User: The target is a cofilin-2-like protein from Syngnathinae: MAKIVQASGVAVDDEVINLFNDIKKHRKQKAAFFRLSDDKTKIIVDHCMKVMCDDADPFKSFKDMLPKDDCRFIVYDALFDTEDSKNREQMIFISWAPDTATVQKKMIHASSRENIKKLFGLTAEWQVNDLCEVQPEDLAERLSRDTVVCIDGKVLPGKCG
The starting antibody Fv is: VH: QVQLVESGGGVVQPGRSLRLSCAASGFTFSDFAIHWVRQAPGKGLEWVAVIRFDGAKKYYTDSVKGRFTISRDNSKNTLYLQMNTLRAEDTAVYYCARLSGYTSYHEKPQQHVWGKGTTVTVSS VL: DIQMTQSPSSLSASVGDRVTITCRASQSIDDKLNWYQQKPGKAPKLLIYAADELQSGVPSRFSGSGSGTDFTLTISSLQPEDFATYYCQQKPLKQNTFGGGTKVEIK

Modelled complex:
């Protein structure tokens, strides 16, 4: 799907799609963050927020970057093991929209969500509104219908890796 | 190309032993649990055994416990089934299979892989 | 071992019919259930995984449903190439038991 105008009138910056495609192809970045521009006309890359492939605890780094009062779209490139396979990879689309963000930002975020997900070509999605929802075991449920035992080198609570 | 190839089948008398081999190619063998599944003539599929990617966990169907041993050599990309004390009911086509079959979203599809099978006949 | 009971063991149907095959596990297996199609002389082909997820390349006339102990495979409009034997299989690492099979035959 091309970079079509969203129903809300919010465009998606070309850099967003280019970065997504680069991550998909080269796998050098674990997470990329996208935000509404200050003038609220487009979704842009948040260059201050990223998790690189050499991060020691990428999920924790991703969680620690989530802003309390603002929305983000995230693509997270998870590496995980199931009880019967290792080194599975899946990119997941994450929508962070905390209750403490302004109503206007939350509305534009919600109306933009499907279009940006379609542009990425991702069907796996995780919508989160509170940091208490952001746990490795919740990510695991979004990654696979199989039993996930390990994400990004970290054994899940209560699992034997 | 992604492939599993079985060998070692044959005709043997009851009580004898056979060792089946399964050669893997085209994928990272050491990332996957691998199974043996058999099918007797005119009968349904019967799962026989599985071995985890690291060889540390092995599981068997009840009818073969104590008689069959599954093993793997990850350095040779090869799966084995040692079949001792063979019985007539062990007569079947034996498949090796990678059944870790979740399609990865978009980038790395997880496909099931079956061999063509090797025939074991146990008769006097 | 968890028993997988599949019914019917065979059925006869015409092209265009809706076909329903059931599978029951003796204990809950959550959604850890696959459906396979097998034609004579061929290895099984995965149709449905995780009880309800359609495998890539499988026609949309196939669908799966259920969780826990009771599962269903449905073919919404039977085609000539669908005459085959169908198997369910539970899929946790410890046990991968198949159902007994359902042969779908031309009426």
């Amino acid at each position: 799907m091309a970079k079509i105008v969203q129903a809300s009138g919010v465009a998606v910056d070309d850099e967003v799609i280019n970065l997504f495609n680069d991550i998909k192809k080269h796998r050098k970045q674990k997470a990329a963050f996208f935000r509404l521009s200050d003038d609220k006309t487009k979704i842009i890359v948040d260059h201050c927020m990223k998790v690189m492939c050499d991060d020691a605890d990428p999920f924790k780094s991703f969680k620690d970057m989530l802003p309390k009062d603002d929305c983000r779209f995230i693509v997270y490139d998870a590496l995980f093991d199931t009880e019967d396979s290792k080194n599975r990879e899946q990119m997941i689309f994450i929508s962070w929209a905390p209750d403490t963000a302004t109503v206007q930002k939350k509305m534009i975020h919600a109306s933009s969500r499907e279009n940006i997900k379609k542009l990425f070509g991702l069907t796996a999605e995780w919508q989160v509104n509170d940091l208490c929802e952001v746990q490795p075991e919740d990510l695991a449920e979004r990654l696979s219908r199989d039993t996930v035992v390990c994400i990004d080198g970290k054994v899940l609570p209560g699992k034997c890796g | 190309q992604v492939q599993l190839v079985e060998s070692g089948g044959g005709v043997v008398q009851p009580g004898r032993s056979l060792r089946l081999s399964c050669a893997a190619s085209g994928f990272t063998f050491s990332d996957f649990a691998i199974h043996w599944v058999r099918q007797a003539p005119g009968k349904g599929l019967e799962w026989v055994a599985v071995i985890r990617f690291d060889g540390a966990k092995k599981y068997y169907t009840d009818s073969v416990k104590g008689r069959f041993t599954i093993s793997r050599d990850n350095s040779k990309n090869t799966l084995y089934l040692q079949m001792n004390t063979l019985r007539a009911e062990d007569t079947a086509v034996y498949y090796c299979a990678r059944l870790s079959g979740y399609t990865s979203y978009h980038e790395k599809p997880q496909q099931h892989v079956w061999g063509k099978g090797t025939t074991v006949t146990v008769s006097s | 071992d968890i028993q997988m009971t599949q019914s019917p063991s065979s059925l006869s149907a015409s092209v265009g019919d809706r076909v329903t095959i059931t599978c029951r596990a003796s204990q809950s297996i959550d959604d850890k259930l696959n459906w396979y199609q097998q034609k004579p002389g061929k290895a099984p082909k995965l149709l449905i995984y995780a009880a309800d997820e359609l495998q890539s390349g499988v026609p949309s006339r196939f669908s799966g449903s259920g969780s826990g102990t009771d599962f269903t495979l449905t073919i919404s409009s039977l085609q000539p190439e669908d005459f085959a034997t169908y198997y369910c299989q539970q899929k946790p690492l410890k046990q991968n038991t198949f159902g007994g099979g359902t042969k779908v035959e031309i009426k």
Where do they meet?

Model: Numbering each chain sequentially, both antibody chains meet the target loop from Glu83 to Asn87, while the light chain also surrounds target Arg145. All structures and outcomes here are computational estimates, not measurements. Each variant is compared with the parent sequence, the best design so far.

User: Before I order heavy-chain Gln110Arg with light-chain Ala50Arg, do they hurt binding?

Model: Yes, predicted binding suffers badly. Heavy-chain Gln110 has no stable contact, but light-chain Ala50 lies against target Arg145 and hydrogen-bonds to it through its own backbone. The variant cannot be placed reliably, so crowding and repulsion between arginines is only an inference.

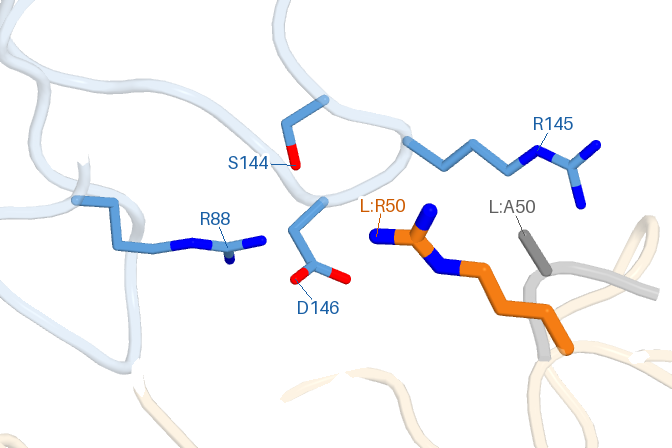
Light-chain Ala50Arg, with the old side chain gray, the new one orange, and target Arg88 and Ser144 to Asp146 blue. These views use one predicted model apiece and draw its polar contacts as dashes; the discussion ignores those that don't recur across predictions.

User: Keep, cut, or indifferent: heavy-chain Gln110Asp with light-chain Leu93Tyr?

Model: Cut; modelled binding is far worse. Light-chain Leu93 rests on target Glu83, and its backbone hydrogen-bonds to that residue. Tyrosine may be too bulky, but the new pose is uncertain and the heavy-chain mutation could contribute.

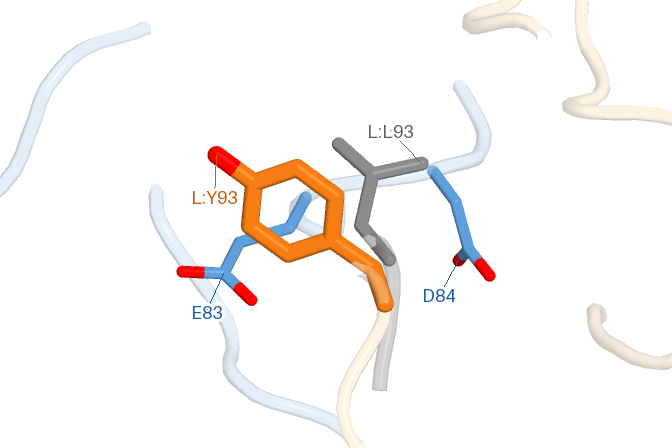
Light-chain Leu93Tyr beside target Glu83 and Asp84.

User: With heavy-chain His112Tyr and light-chain Asp31Lys, would binding suffer?

Model: Yes, it is predicted to suffer. Heavy-chain His112 makes no lasting contact, whereas light-chain Asp31 forms a salt bridge with target Arg145. Lysine would plausibly turn attraction into repulsion, though no dependable structure shows this.

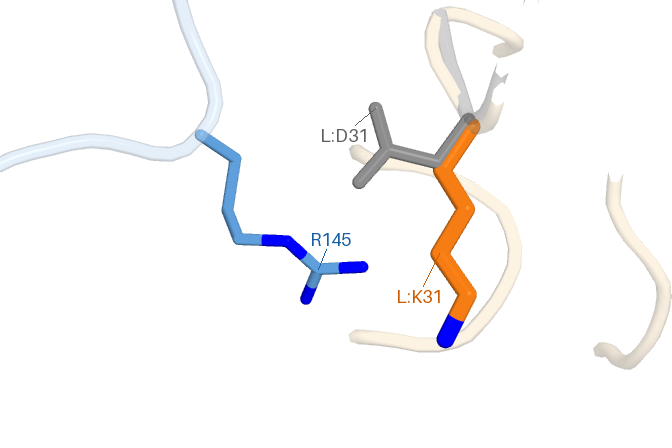
Light-chain Asp31Lys beside target Arg145.

User: What do heavy-chain Ser30Ala and light-chain Lys91Leu do to binding?

Model: Computed binding becomes much weaker. Heavy-chain Ser30 only grazes target Lys86, while light-chain Lys91 forms a salt bridge with target Asp84. The new pose is unresolved, but leucine cannot pair with a charge, making that the likelier cost.

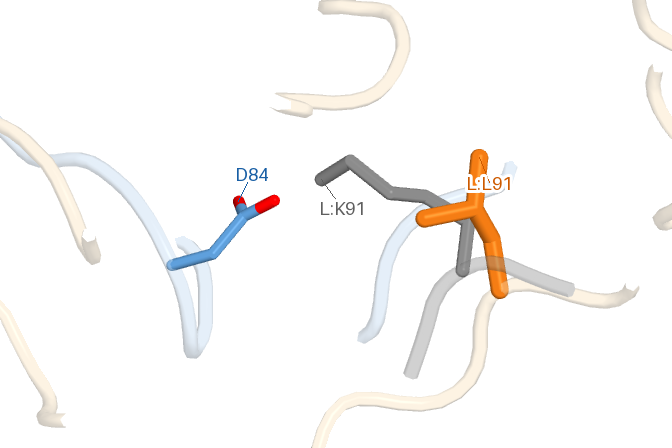
Light-chain Lys91Leu beside target Asp84.

User: Up, down, or flat after heavy-chain Lys57Ile and Gly101His?

Model: Up, in the prediction, and this becomes the parent sequence. Heavy-chain position 57 has no stable contact either way, and His101 just brushes target Arg88 and Asp146, which glycine does not. These contacts do little to explain the gain.

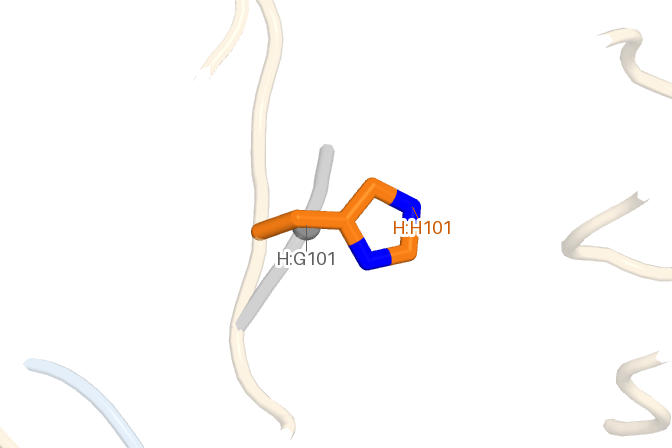
Heavy-chain Gly101His, with no target residue near enough to draw.

User: Is binding impaired by heavy-chain Phe53Glu with light-chain Asp31Leu, Asp52Ser and Pro92Thr?

Model: Yes, predicted binding is severely impaired. Heavy-chain Phe53 covers target Asp84 to Lys86, light-chain Asp31 and Asp52 pair with target Arg145, and light-chain Pro92 skims target Glu83. No reliable pose emerges, plausibly because the ring and those acids disappear together.

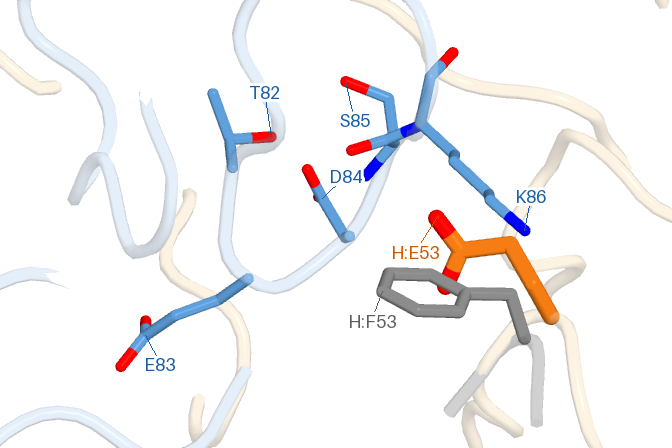
Heavy-chain Phe53Glu beside target Thr82 to Lys86.

User: Before I order heavy-chain Tyr102Arg, Thr103Pro, Ser104Asn and His106Tyr, do they hurt binding?

Model: No, they are predicted to be essentially neutral, and the parent sequence stays. Heavy-chain Arg102 lies against target Arg88 as tyrosine does, despite the like charge, and positions 103 and 104 lose only faint contacts. Heavy-chain Tyr106 rests on target Gln90, giving up histidine's hold on target Arg27 and Glu89. Gains and losses may cancel.

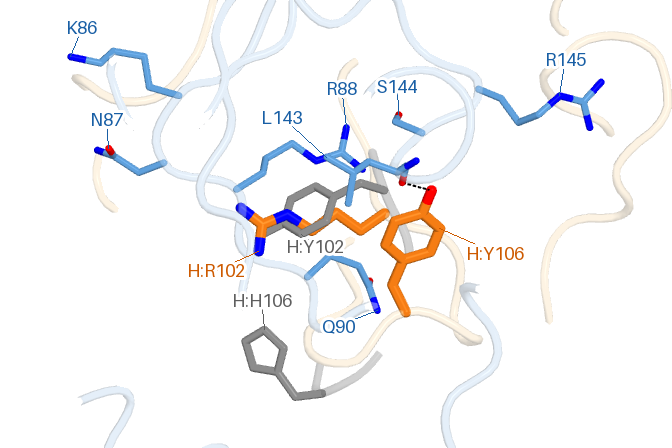
Heavy-chain His106Tyr and Tyr102Arg amid target residues including Arg88, Gln90 and Arg145.

User: Give me a call on heavy-chain Ser100Arg, His101Ser and Ser104Lys with light-chain Leu93Asn.

Model: Cut; computed binding worsens sharply. Heavy-chain Ser100 hydrogen-bonds to the backbone and side chain of target Asp84, where arginine may not fit. Heavy-chain His101 and Ser104 make only glancing contacts, but light-chain Leu93's packing on target Glu83 is also at stake. Without a trustworthy pose, the cause stays open.

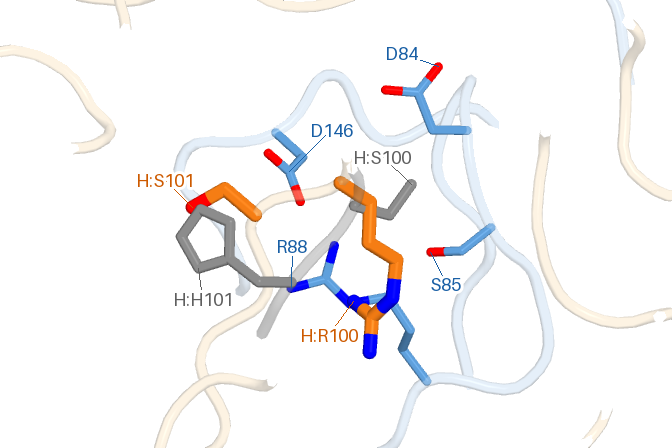
Heavy-chain His101Ser and Ser100Arg near target Asp84, Ser85, Arg88 and Asp146.

User: With heavy-chain Phe53Tyr, Thr103Asp, Pro109Lys and His112Asp, would binding suffer?

Model: No, it is expected to improve, and all four carry forward. Heavy-chain Tyr53 keeps the ring against target Asp84 to Lys86 and adds a hydrogen bond to the target Thr82 backbone, as its hydroxyl allows. Heavy-chain position 103 shifts from grazing target Gln90 to grazing Arg88, while 109 and 112 still make no stable contact. The new bond is a plausible contributor, but is not isolated.

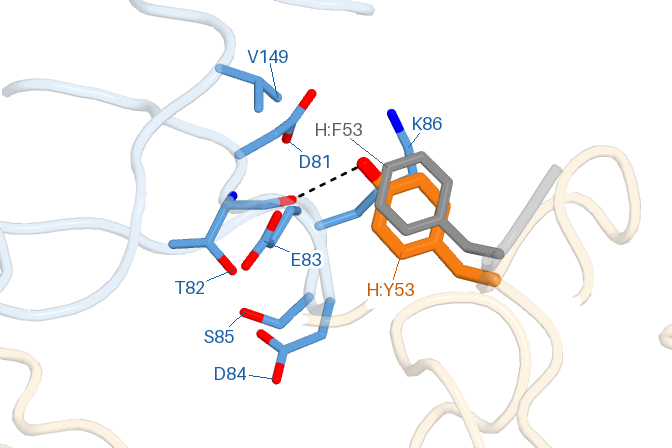
Heavy-chain Phe53Tyr beside target Asp81 to Lys86 and Val149.

User: What consequence do heavy-chain Gly55Glu and Tyr102Phe have?

Model: Modelled binding becomes stronger, and both join the parent sequence. Heavy-chain position 55 has no lasting contact before or after, and either ring at 102 lies against target Arg88. Light-chain Lys91 even loses a salt bridge to target Asp146, so the contacts leave this gain unexplained.

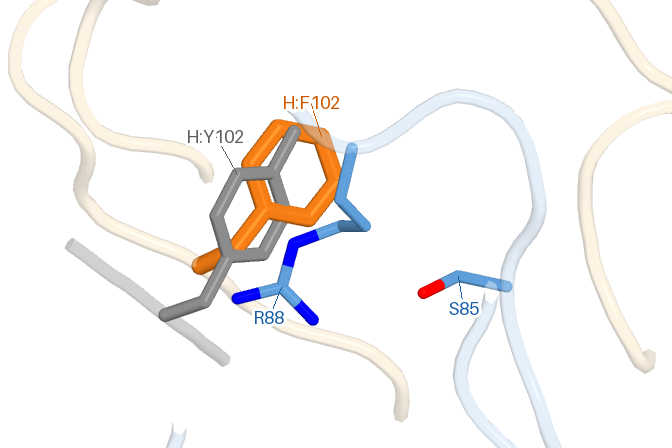
Heavy-chain Tyr102Phe beside target Ser85 and Arg88.

User: Up, down, or flat after heavy-chain Phe32Tyr and His106Phe?

Model: Predicted binding goes up, and both are kept. Heavy-chain Tyr32 still touches target Ser85 and now packs against and hydrogen-bonds to target Arg88. Heavy-chain Phe106 gives up histidine's hydrogen bond to target Arg27 and contact with Lys24, but spreads beyond target Arg27 and Glu89 onto Asp77, Gln90 and Met91. The added hydroxyl, the broader packing, or both could be responsible.

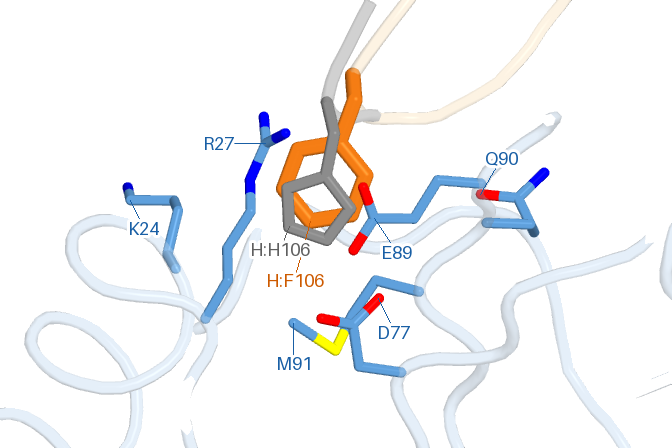
Heavy-chain His106Phe among target Lys24, Arg27, Asp77 and Glu89 to Met91.

User: Is binding impaired by heavy-chain Phe102Tyr and Phe106Gly?

Model: Yes, computed binding is impaired. Heavy-chain Gly106 loses all the ring's contacts, and Tyr102 keeps target Arg88 but not Phe80 or Glu89. Heavy-chain Ser104 and Tyr105 lose hydrogen bonds to target Glu89 and Lys24, respectively, suggesting a loosened loop, although light-chain Lys91 regains target Asp146.

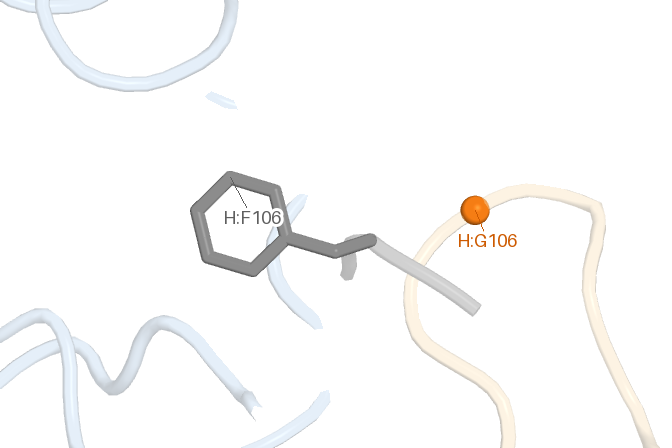
Heavy-chain Phe106Gly, with the old binder laid onto the new pose.

User: Before I order heavy-chain Ile57Val and Asp103Asn, do they hurt binding?

Model: Yes, predicted binding suffers greatly. Heavy-chain position 57 still has no stable contact, and 103 trades a faint touch on target Gln90 for faint touches on Arg88 and Leu143 to Arg145. Heavy-chain Tyr105, however, loses target Lys24 and Met91, so these conservative mutations may act indirectly by shifting its loop.

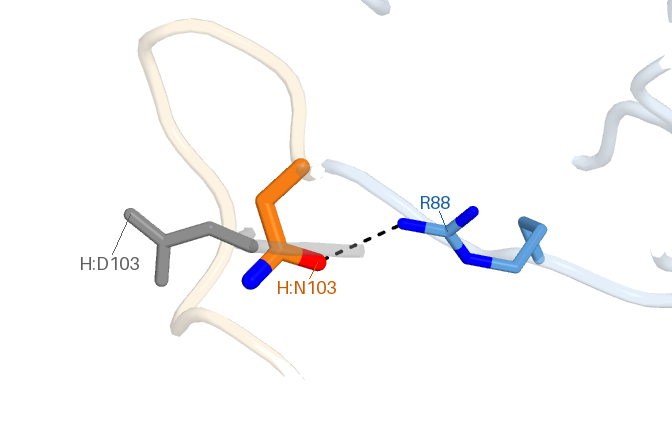
Heavy-chain Asp103Asn beside target Arg88.

User: Keep, cut, or indifferent: heavy-chain Ala33His, Phe106Lys and Glu107Gln with light-chain Asp52Gly?

Model: Cut; modelled binding is far worse. Heavy-chain Ala33 sits against target Asp84 with a hydrogen bond between backbones, perhaps leaving no room for histidine. The other mutations remove the heavy-chain Phe106 ring and the charges pairing heavy-chain Glu107 with target Arg88 and light-chain Asp52 with target Arg145. Any could matter, and the new pose is unreliable.

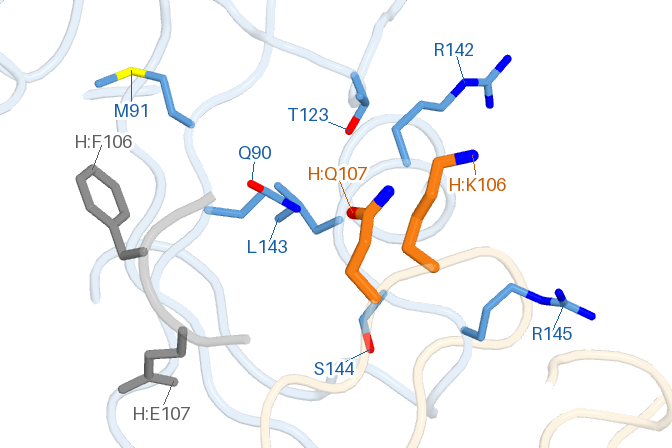
Heavy-chain Phe106Lys and Glu107Gln amid target residues including Gln90, Met91 and Arg145.

User: With heavy-chain Asp31Trp and Phe102Leu, would binding suffer?

Model: Yes, it is expected to suffer. Heavy-chain Trp31 keeps the packing and the backbone bond with target Lys86 but loses the hydrogen bond to Asn87. Heavy-chain Leu102 holds only target Arg88, perhaps for lack of a flat ring, and heavy-chain Tyr105 exchanges target Lys24 and Met91 for packing on Gln90. Either mutation could be the cause.

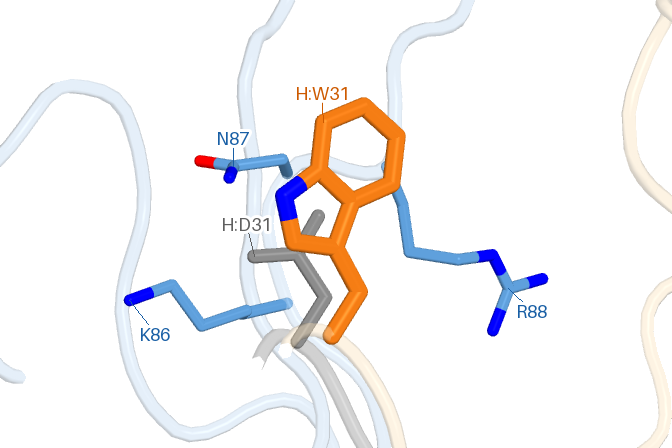
Heavy-chain Asp31Trp beside target Lys86, Asn87 and Arg88.

User: Which design comes out best?

Model: The one with heavy-chain Phe32Tyr, Phe53Tyr, Gly55Glu, Lys57Ile, Gly101His, Tyr102Phe, Thr103Asp, His106Phe, Pro109Lys and His112Asp, and an unchanged light chain. It is predicted to bind far better than the start, with a confidently modelled interface.
Its sequence is: VH: QVQLVESGGGVVQPGRSLRLSCAASGFTFSDYAIHWVRQAPGKGLEWVAVIRYDEAIKYYTDSVKGRFTISRDNSKNTLYLQMNTLRAEDTAVYYCARLSHFDSYFEKKQQDVWGKGTTVTVSS VL: DIQMTQSPSSLSASVGDRVTITCRASQSIDDKLNWYQQKPGKAPKLLIYAADELQSGVPSRFSGSGSGTDFTLTISSLQPEDFATYYCQQKPLKQNTFGGGTKVEIK

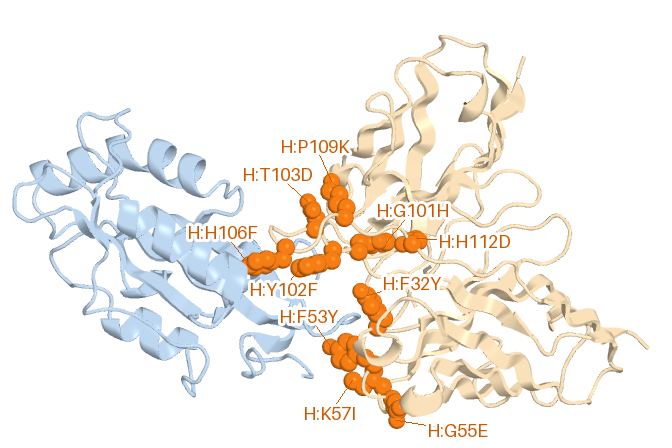
The final complex, with the target pale blue, the binder pale orange, and side chains that differ from the start as orange spheres.

User: What does this target want from a binder?

Model: The predictions favor complementary charges: acids at light-chain 31, 52 and 53 around target Arg145, light-chain Lys91 at target Asp84, and heavy-chain Glu107 at target Arg88. Along the target loop from Glu83 to Asn87, they favor small heavy-chain Ala33 and Ser100, hydrogen-bonding heavy-chain Asp31, and nonpolar light-chain Leu93.

They also favor heavy-chain aromatics: tyrosine at 32, 53 and 105, where packing comes with a hydrogen bond, and phenylalanine at 102 and 106 against target Arg88 to Met91. They argue against removing the paired charges, enlarging heavy-chain 33 or 100 or light-chain 50, and stripping the Phe106 ring. Even heavy-chain Ile57 and Asp103, with little or no contact, seem best retained. Because every variant combines mutations, each single-position preference remains an inference.